Design review of a minibinder against a BrnT family toxin

The surface this binder covers combines a strand near the target's N-terminus with a helix and its neighboring loops, mixing hydrophobic side chains with charges of both signs. The target is a BrnT family toxin from a Candidatus Woesearchaeota archaeon, possibly one domain of it, and the binder has 87 residues. All structures and outcomes here are model predictions, unverified by experiment.

Target sequence: MKFDIIRIDPLTERKIYEKHNILTKEIILVLKENRPIFKKVGGDQIIAIGLYNRYITIFFRYNPKKKQATITTAYPSDKKQIKYYKKIRM

Starting binder: GEEYEELEPVFLDPPEFIAITEDGAKIYLGLFAFRVRNKKGKIRYEADLVLYREKNGEIREIARITKIVELETLEEIIALYKEIVSQ

Backbone model:
Amino acid sequence: MKFDIIRIDPLTERKIYEKHNILTKEIILVLKENRPIFKKVGGDQIIAIGLYNRYITIFFRYNPKKKQATITTAYPSDKKQIKYYKKIRM
Amino acid sequence: GEEYEELEPVFLDPPEFIAITEDGAKIYLGLFAFRVRNKKGKIRYEADLVLYREKNGEIREIARITKIVELETLEEIIALYKEIVSQ
Repeated sequence: MKFDIIRIDPLTERKIYEKHNILTKEIILVLKENRPIFKKVGGDQIIAIGLYNRYITIFFRYNPKKKQATITTAYPSDKKQIKYYKKIRM
Repeated sequence: GEEYEELEPVFLDPPEFIAITEDGAKIYLGLFAFRVRNKKGKIRYEADLVLYREKNGEIREIARITKIVELETLEEIIALYKEIVSQ
């Protein structure tokens, strides 16, 4: 999956940082640079699961015409998500 | 062959802020390096040097240079990158 644009609303960015201590630059790293796995979860919603220091799960809406990801939330991955990542990548 | 299979990352940190443009956009520089192997089993290193521009909640990749290098050259690139982003 290719991304030309990553969009994150400032309130979303603040909430993710305050709740989970995840920085936007870490989201960019995982999403664009460290080969996450992607799973469609309904409509235009997609999750990415990837690793930087810890596994994180990123929820985003994808616009394929713009190649734009709009971040809706992110959080440390749960055990089922980590197991799914390892099944696909390892 | 010129085809390389990407193996594990060997340098992987989030991009670092390096500048603000006159119109208020933030510029970030990232370096990402991976061990790679061709069909004959030869090991090299892929280094990606990437610029990102962030403004008003929008982040775009604006430049990318990719080189496949030997380990010694990669170590020099990492050292230079760390010096640049620490300023």

At the start, the binder's fifth strand runs alongside the target's strand, with backbone hydrogen bonds from binder Gly57 and Ile59 to target Ile8 and Ile6. Binder Leu12, Pro14, Phe32 and Tyr52 cover the target's helix. Mutations always refer to the binder, and each design is compared with the best design so far.

The first design combines E6Q, L7F, P15D and F32A, and the prediction against the target is strongly unfavorable. The model cannot place it reliably. Binder Glu6 had a salt bridge to target Arg35, Phe32 rested against target Leu29 and Glu33, Pro15 grazed target Lys25, and Leu7 had no consistent contact. Losing a charge pair and an aromatic ring could both matter, but their effects cannot be separated.

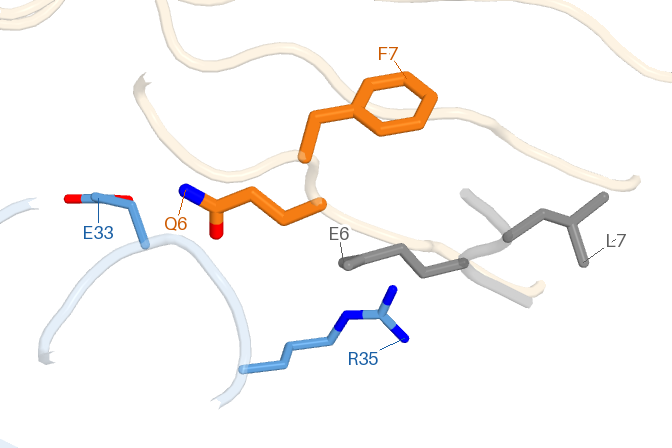
L7F and E6Q, overlaid on the earlier pose near target Glu33 and Arg35, with old side chains gray, new ones orange and target residues blue. Dashes in these pictures mark polar contacts in a single prediction; the text goes by what most predictions agree on, which may be fewer bonds.

F34W is predicted to be favorable for binding. In the binder's third strand, Phe34 only brushed target Glu33 and Asn34, whereas tryptophan lies against target Arg35, which binder Glu6 no longer packs against. The larger, electron-rich ring is plausibly a better partner for arginine. This becomes the best design so far.

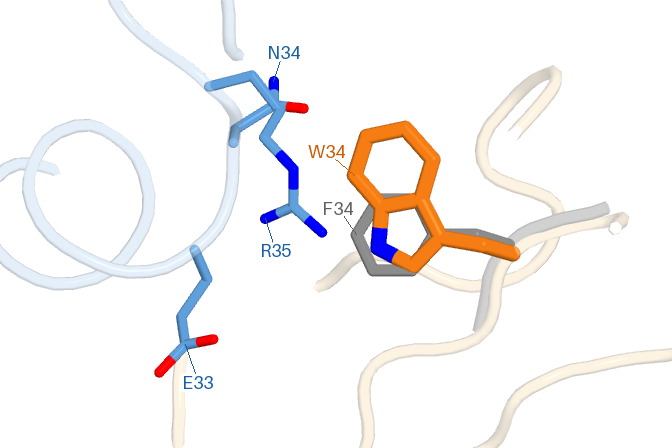
F34W beside target Glu33, Asn34 and Arg35.

In a word, the forecast for F32Y is neutral. Both rings, also on the third strand, cover target Leu29 and Glu33. Elsewhere, binder Pro15 settles against target Lys25, while binder Tyr52 loses its hydrogen bond to target Glu33. The added hydroxyl seems tolerated, but the mutation is not kept.

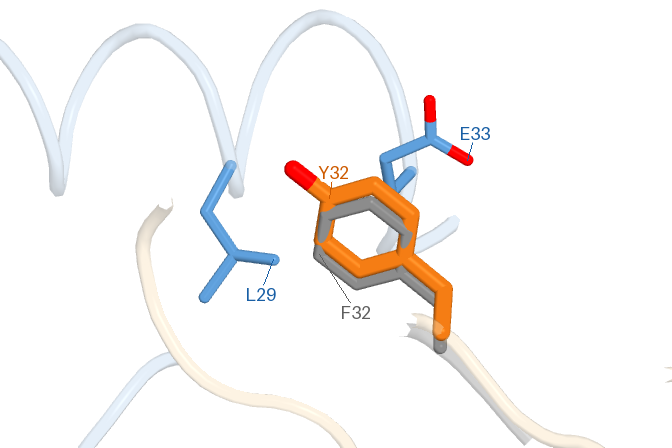
F32Y beside target Leu29 and Glu33.

G57E appears highly detrimental to predicted binding. This loop position keeps its backbone bond to target Ile8, and the glutamate adds a salt bridge to target Arg7 and contact with Pro10. However, it also approaches the negative target Asp9, and binder Ile59 loses its packing against target Ile6. Those costs may outweigh the new bridge here, and glycine stays.

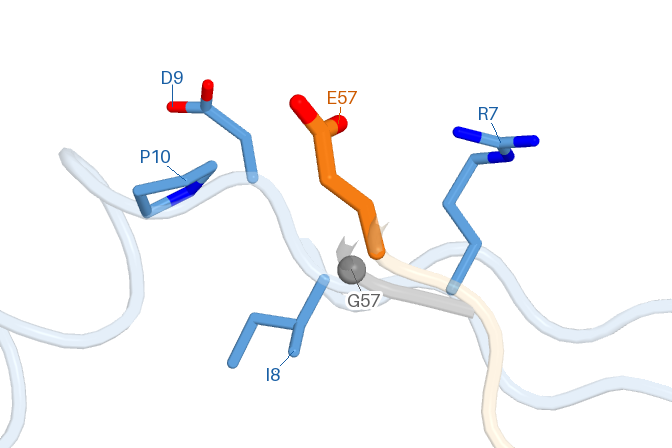
G57E beside target Arg7, Ile8, Asp9 and Pro10.

Variant A79K, modelled against the target, shows a large loss in affinity and is dropped. Neither residue at this position in the binder's helix touches the target consistently, so the contacts offer no explanation. A long, charged side chain might disturb the binder's own fold.

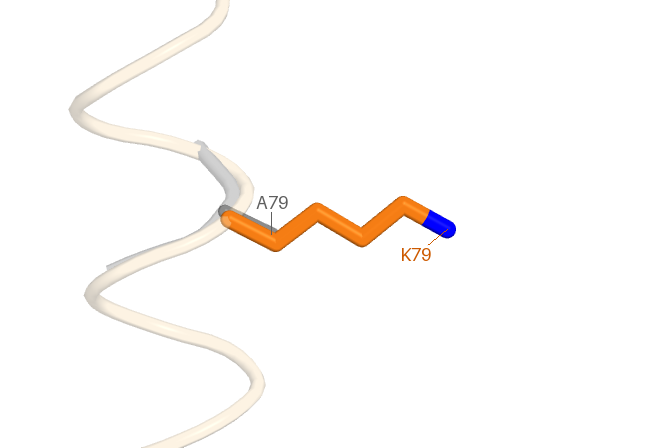
A79K, with no target residue close enough to draw.

With W34N, G57E, E58Y and R64K together, the outlook against the target is strongly unfavorable. No dependable complex emerges. The design removes the tryptophan beside target Arg35 and alters binder Glu58, which lay along target Ile5 and Arg7, and binder Arg64, which paired with target Glu33. It also repeats G57E, so there are several possible causes. None of it is kept.

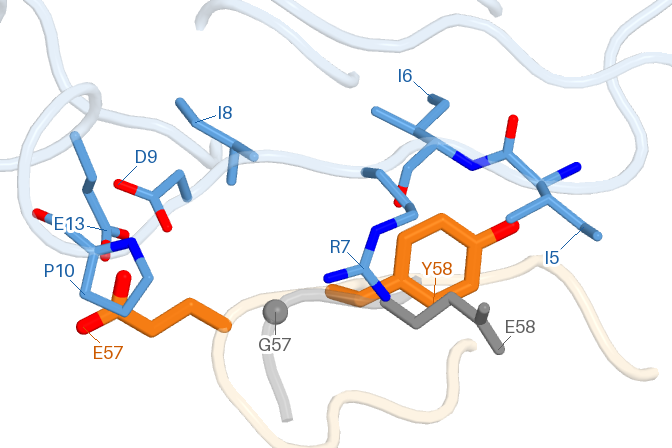
E58Y and G57E, overlaid on the earlier pose near target Ile5 through Pro10 and Glu13.

E83K is expected to be very unfavorable for binding and is set aside. This charge reversal lies in the binder's helix, with no lasting target contact before or after. The interface does not account for the result, though a change in overall charge or helix stability might.

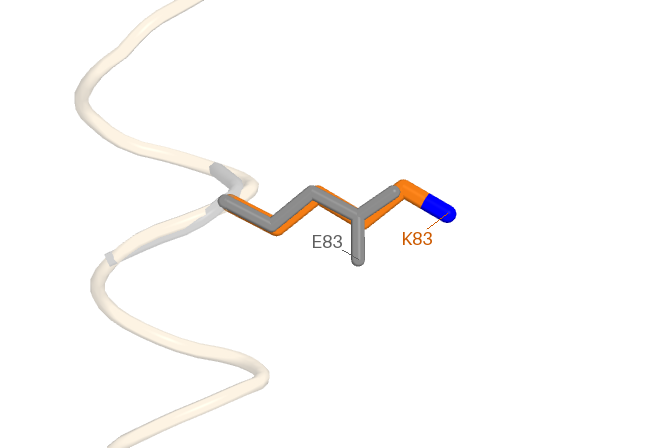
E83K, with no target residue within drawing range.

Summed up in a word, the prediction for D13Y, F32Y, E46K and G57E is better. Binder position 13 still only skims target Leu29 and Tyr52, Tyr32 covers target Leu29 and Glu33, and position 46 stays clear of the target. Binder Glu57 again bridges to target Arg7 and keeps the Ile8 backbone bond, but now rests against Asp9 and Pro10 without the earlier close approach of like charges. As with the single mutations, binder Pro15 gains target Lys25, binder Tyr52 loses its bond to target Glu33, and binder Ile59 loses packing with target Ile6.

Since G57E alone fares badly and F32Y alone is neutral, context evidently matters. D13Y and E46K make the binder less negative, which might help it accommodate Glu57, but no mutation can take sole credit. All four are carried forward in the new best design so far.

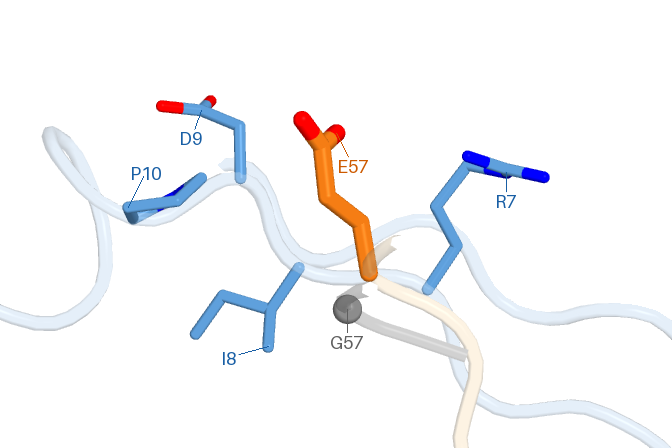
G57E in the combined design, beside target Arg7, Ile8, Asp9 and Pro10.

The set P14H, Y52N, E58Q and I59M appears severely detrimental to modelled binding. Its placement is uncertain, and it is discarded. Binder Pro14 had nestled among target Lys25, Glu26, Leu29 and Tyr52. Binder Tyr52 and Ile59 both met target Ile28, and binder Glu58 had a salt bridge to target Arg7. Hydrophobic cover and a charge pair change together, so the cause stays open.

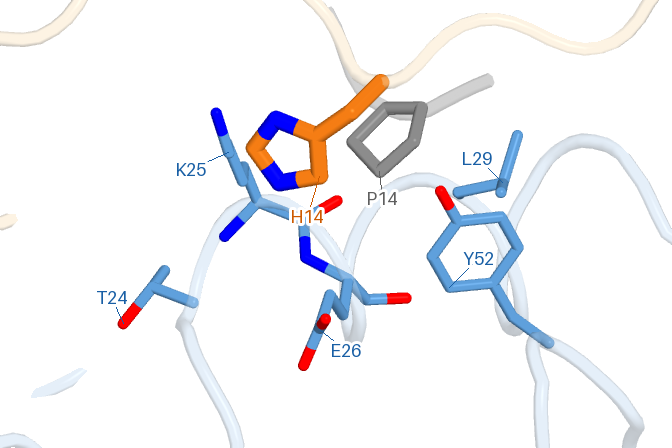
P14H, overlaid on the earlier pose near target Thr24, Lys25, Glu26, Leu29 and Tyr52.

Variant P15S gives a large computed loss in affinity. Binder Pro15 had leaned on target Lys25 and Ile28, and with serine the model finds no convincing arrangement. Proline supplies a nonpolar ring and restrains the loop, and a small polar residue probably replaces neither function. Proline stays.

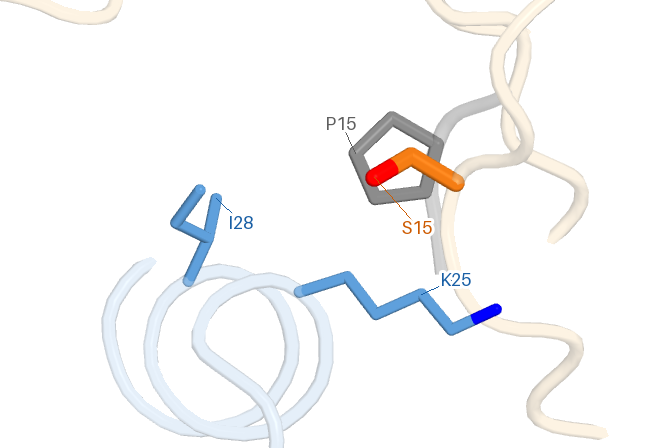
P15S beside target Lys25 and Ile28.

For P14Y against the target, the prediction is strongly unfavorable. Tyrosine reaches the same target residues as proline, namely Lys25, Glu26, Leu29 and Tyr52, and binder Asp48 is no longer close to the like charge of target Glu33. These contacts do not explain the loss. The loop may depend on proline's shape, and the mutation is not retained.

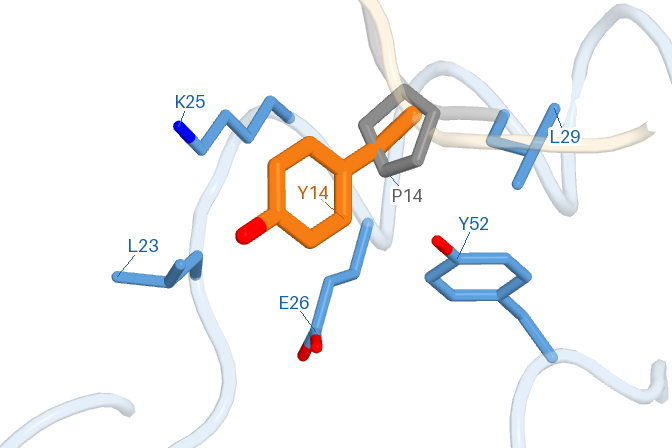
P14Y beside target Leu23, Lys25, Glu26, Leu29 and Tyr52.

The combination Y13D, Y32F, E57G and E75K is predicted to be unfavorable for binding. It undoes three accepted mutations, retains Lys46 and adds a helix lysine away from the target. Binder Gly57 keeps the backbone bond but gives up the side-chain contacts with target Arg7, Asp9 and Pro10. Binder Tyr52 regains its bond to target Glu33, and Ile59 its packing with target Ile6. The reversions may cost more than they restore, although E75K could also be responsible. The best design so far stands.

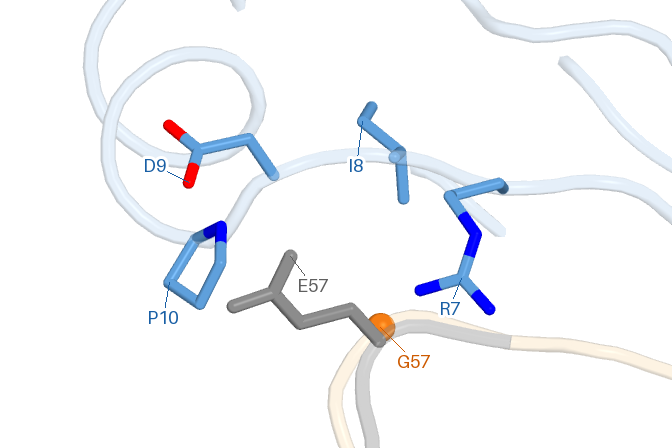
E57G beside target Arg7, Ile8, Asp9 and Pro10.

In brief, Y13D, Y32F, W34Y and E57G are predicted to be much worse. The same reversions again remove the bridge to target Arg7 and restore binder Tyr52's hydrogen bond. Binder Tyr34 still meets target Arg35 and adds a hydrogen bond to the backbone of target Glu33. The steeper decline is consistent with a preference for tryptophan, though this design also differs from the previous one at position 75. It is not kept.

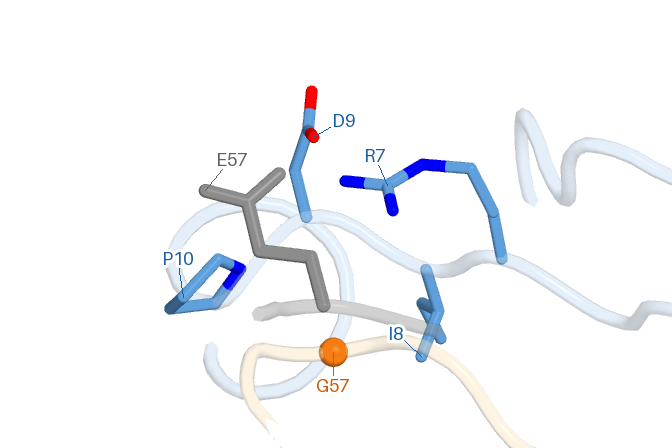
E57G in the design containing W34Y, beside target Arg7, Ile8, Asp9 and Pro10.

Together, L12F, Y32E, D48N and E57N appear very detrimental to expected binding. The model settles on no trustworthy complex, and the design is dropped. Binder Leu12 had touched target Leu29 and Asn34, and Y32E puts a negative charge where a ring covered target Leu29 and Glu33. E57N removes the charge that paired with target Arg7. Any relief from neutralizing binder Asp48 near target Glu33 is hidden among these changes.

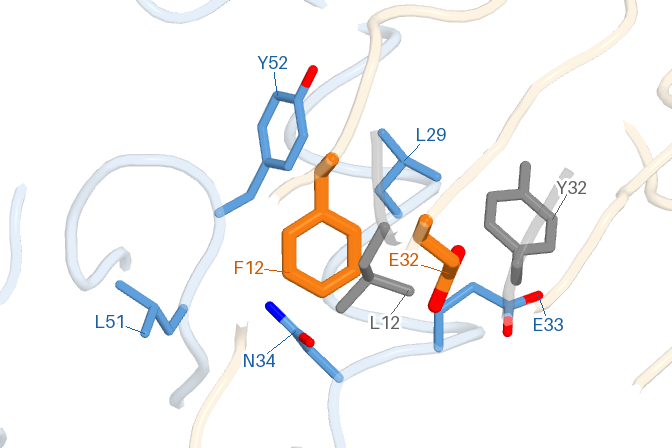
L12F and Y32E near target Leu29, Glu33, Asn34, Leu51 and Tyr52.

The variant with P14R, E58D, R60F and E61R shows a steep predicted loss in affinity and is not adopted. It cannot be positioned with confidence. Binder Arg60 had rested on target Ile5, and E58D shortens a partner of target Arg7. P14R brings a positive charge toward target Lys25, while E61R replaces a salt bridge to target Lys32 with likely repulsion. Any of these could contribute.

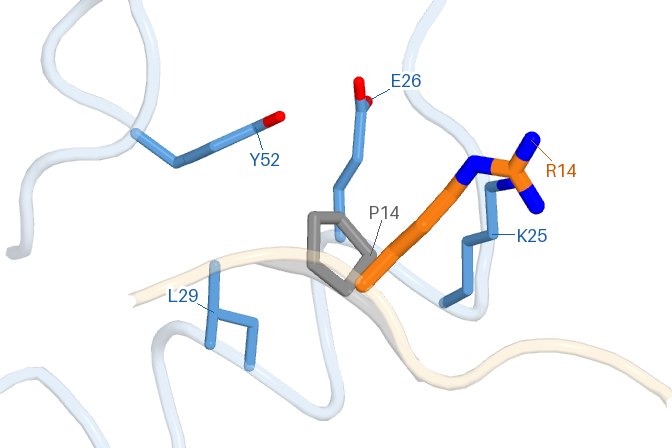
P14R, overlaid on the earlier pose near target Lys25, Glu26, Leu29 and Tyr52.

P14V, judged against the target, is strongly unfavorable in the model. Valine is compact and nonpolar, yet no reliable complex forms to replace proline's contacts with target Lys25, Glu26, Leu29 and Tyr52. Together with P14Y, this suggests that proline's backbone constraint matters beyond simple hydrophobic contact. Proline stays.

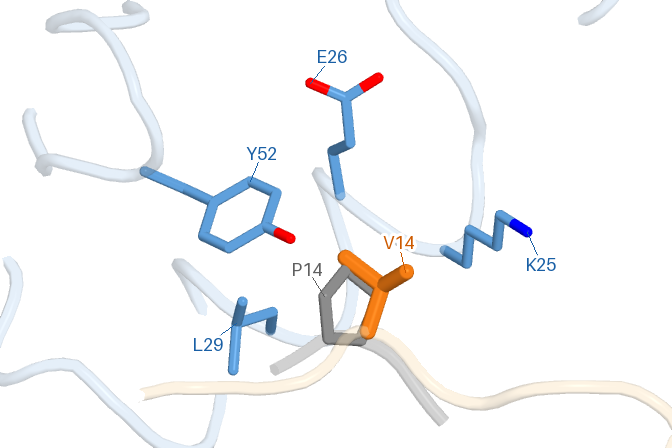
P14V beside target Lys25, Glu26, Leu29 and Tyr52.

The best design overall carries D13Y, F32Y, F34W, E46K and G57E. It is predicted to bind far better than the start, with a confidently modelled interface.

Final binder: GEEYEELEPVFLYPPEFIAITEDGAKIYLGLYAWRVRNKKGKIRYKADLVLYREKNEEIREIARITKIVELETLEEIIALYKEIVSQ

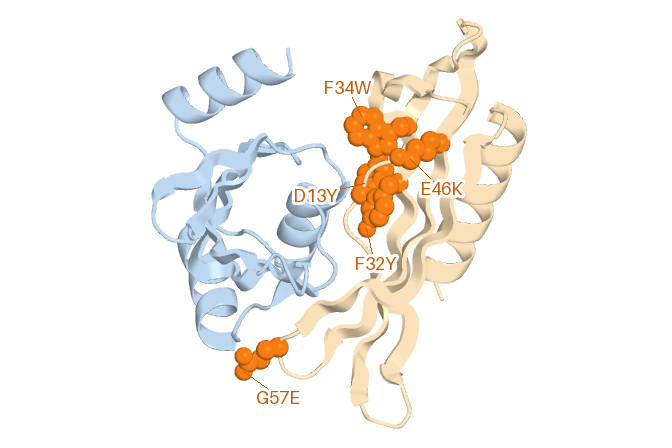
The final complex, with the target pale blue, the binder pale orange and side chains that differ from the start as orange spheres.

For this target, the predictions favor prolines at binder positions 14 and 15 against the helix around target Lys25, tryptophan at 34 against target Arg35, and either phenylalanine or tyrosine at 32 over target Leu29. Binder Leu12, Tyr52 and Ile59 complete the hydrophobic cover, while the backbones of binder residues 57, 59 and 61 pair with target Ile8, Ile6 and Asp4. Binder Glu16, Glu58, Glu61 and Arg64 complement target Lys25, Arg7, Lys32 and Glu33, respectively, though none is tested alone. Glutamate at 57 is favored only in company with Tyr13, Tyr32 and Lys46. The predictions argue against replacing either proline, adding Glu57 by itself, or placing lysine at 79 or 83, even though those helix positions lie away from the target.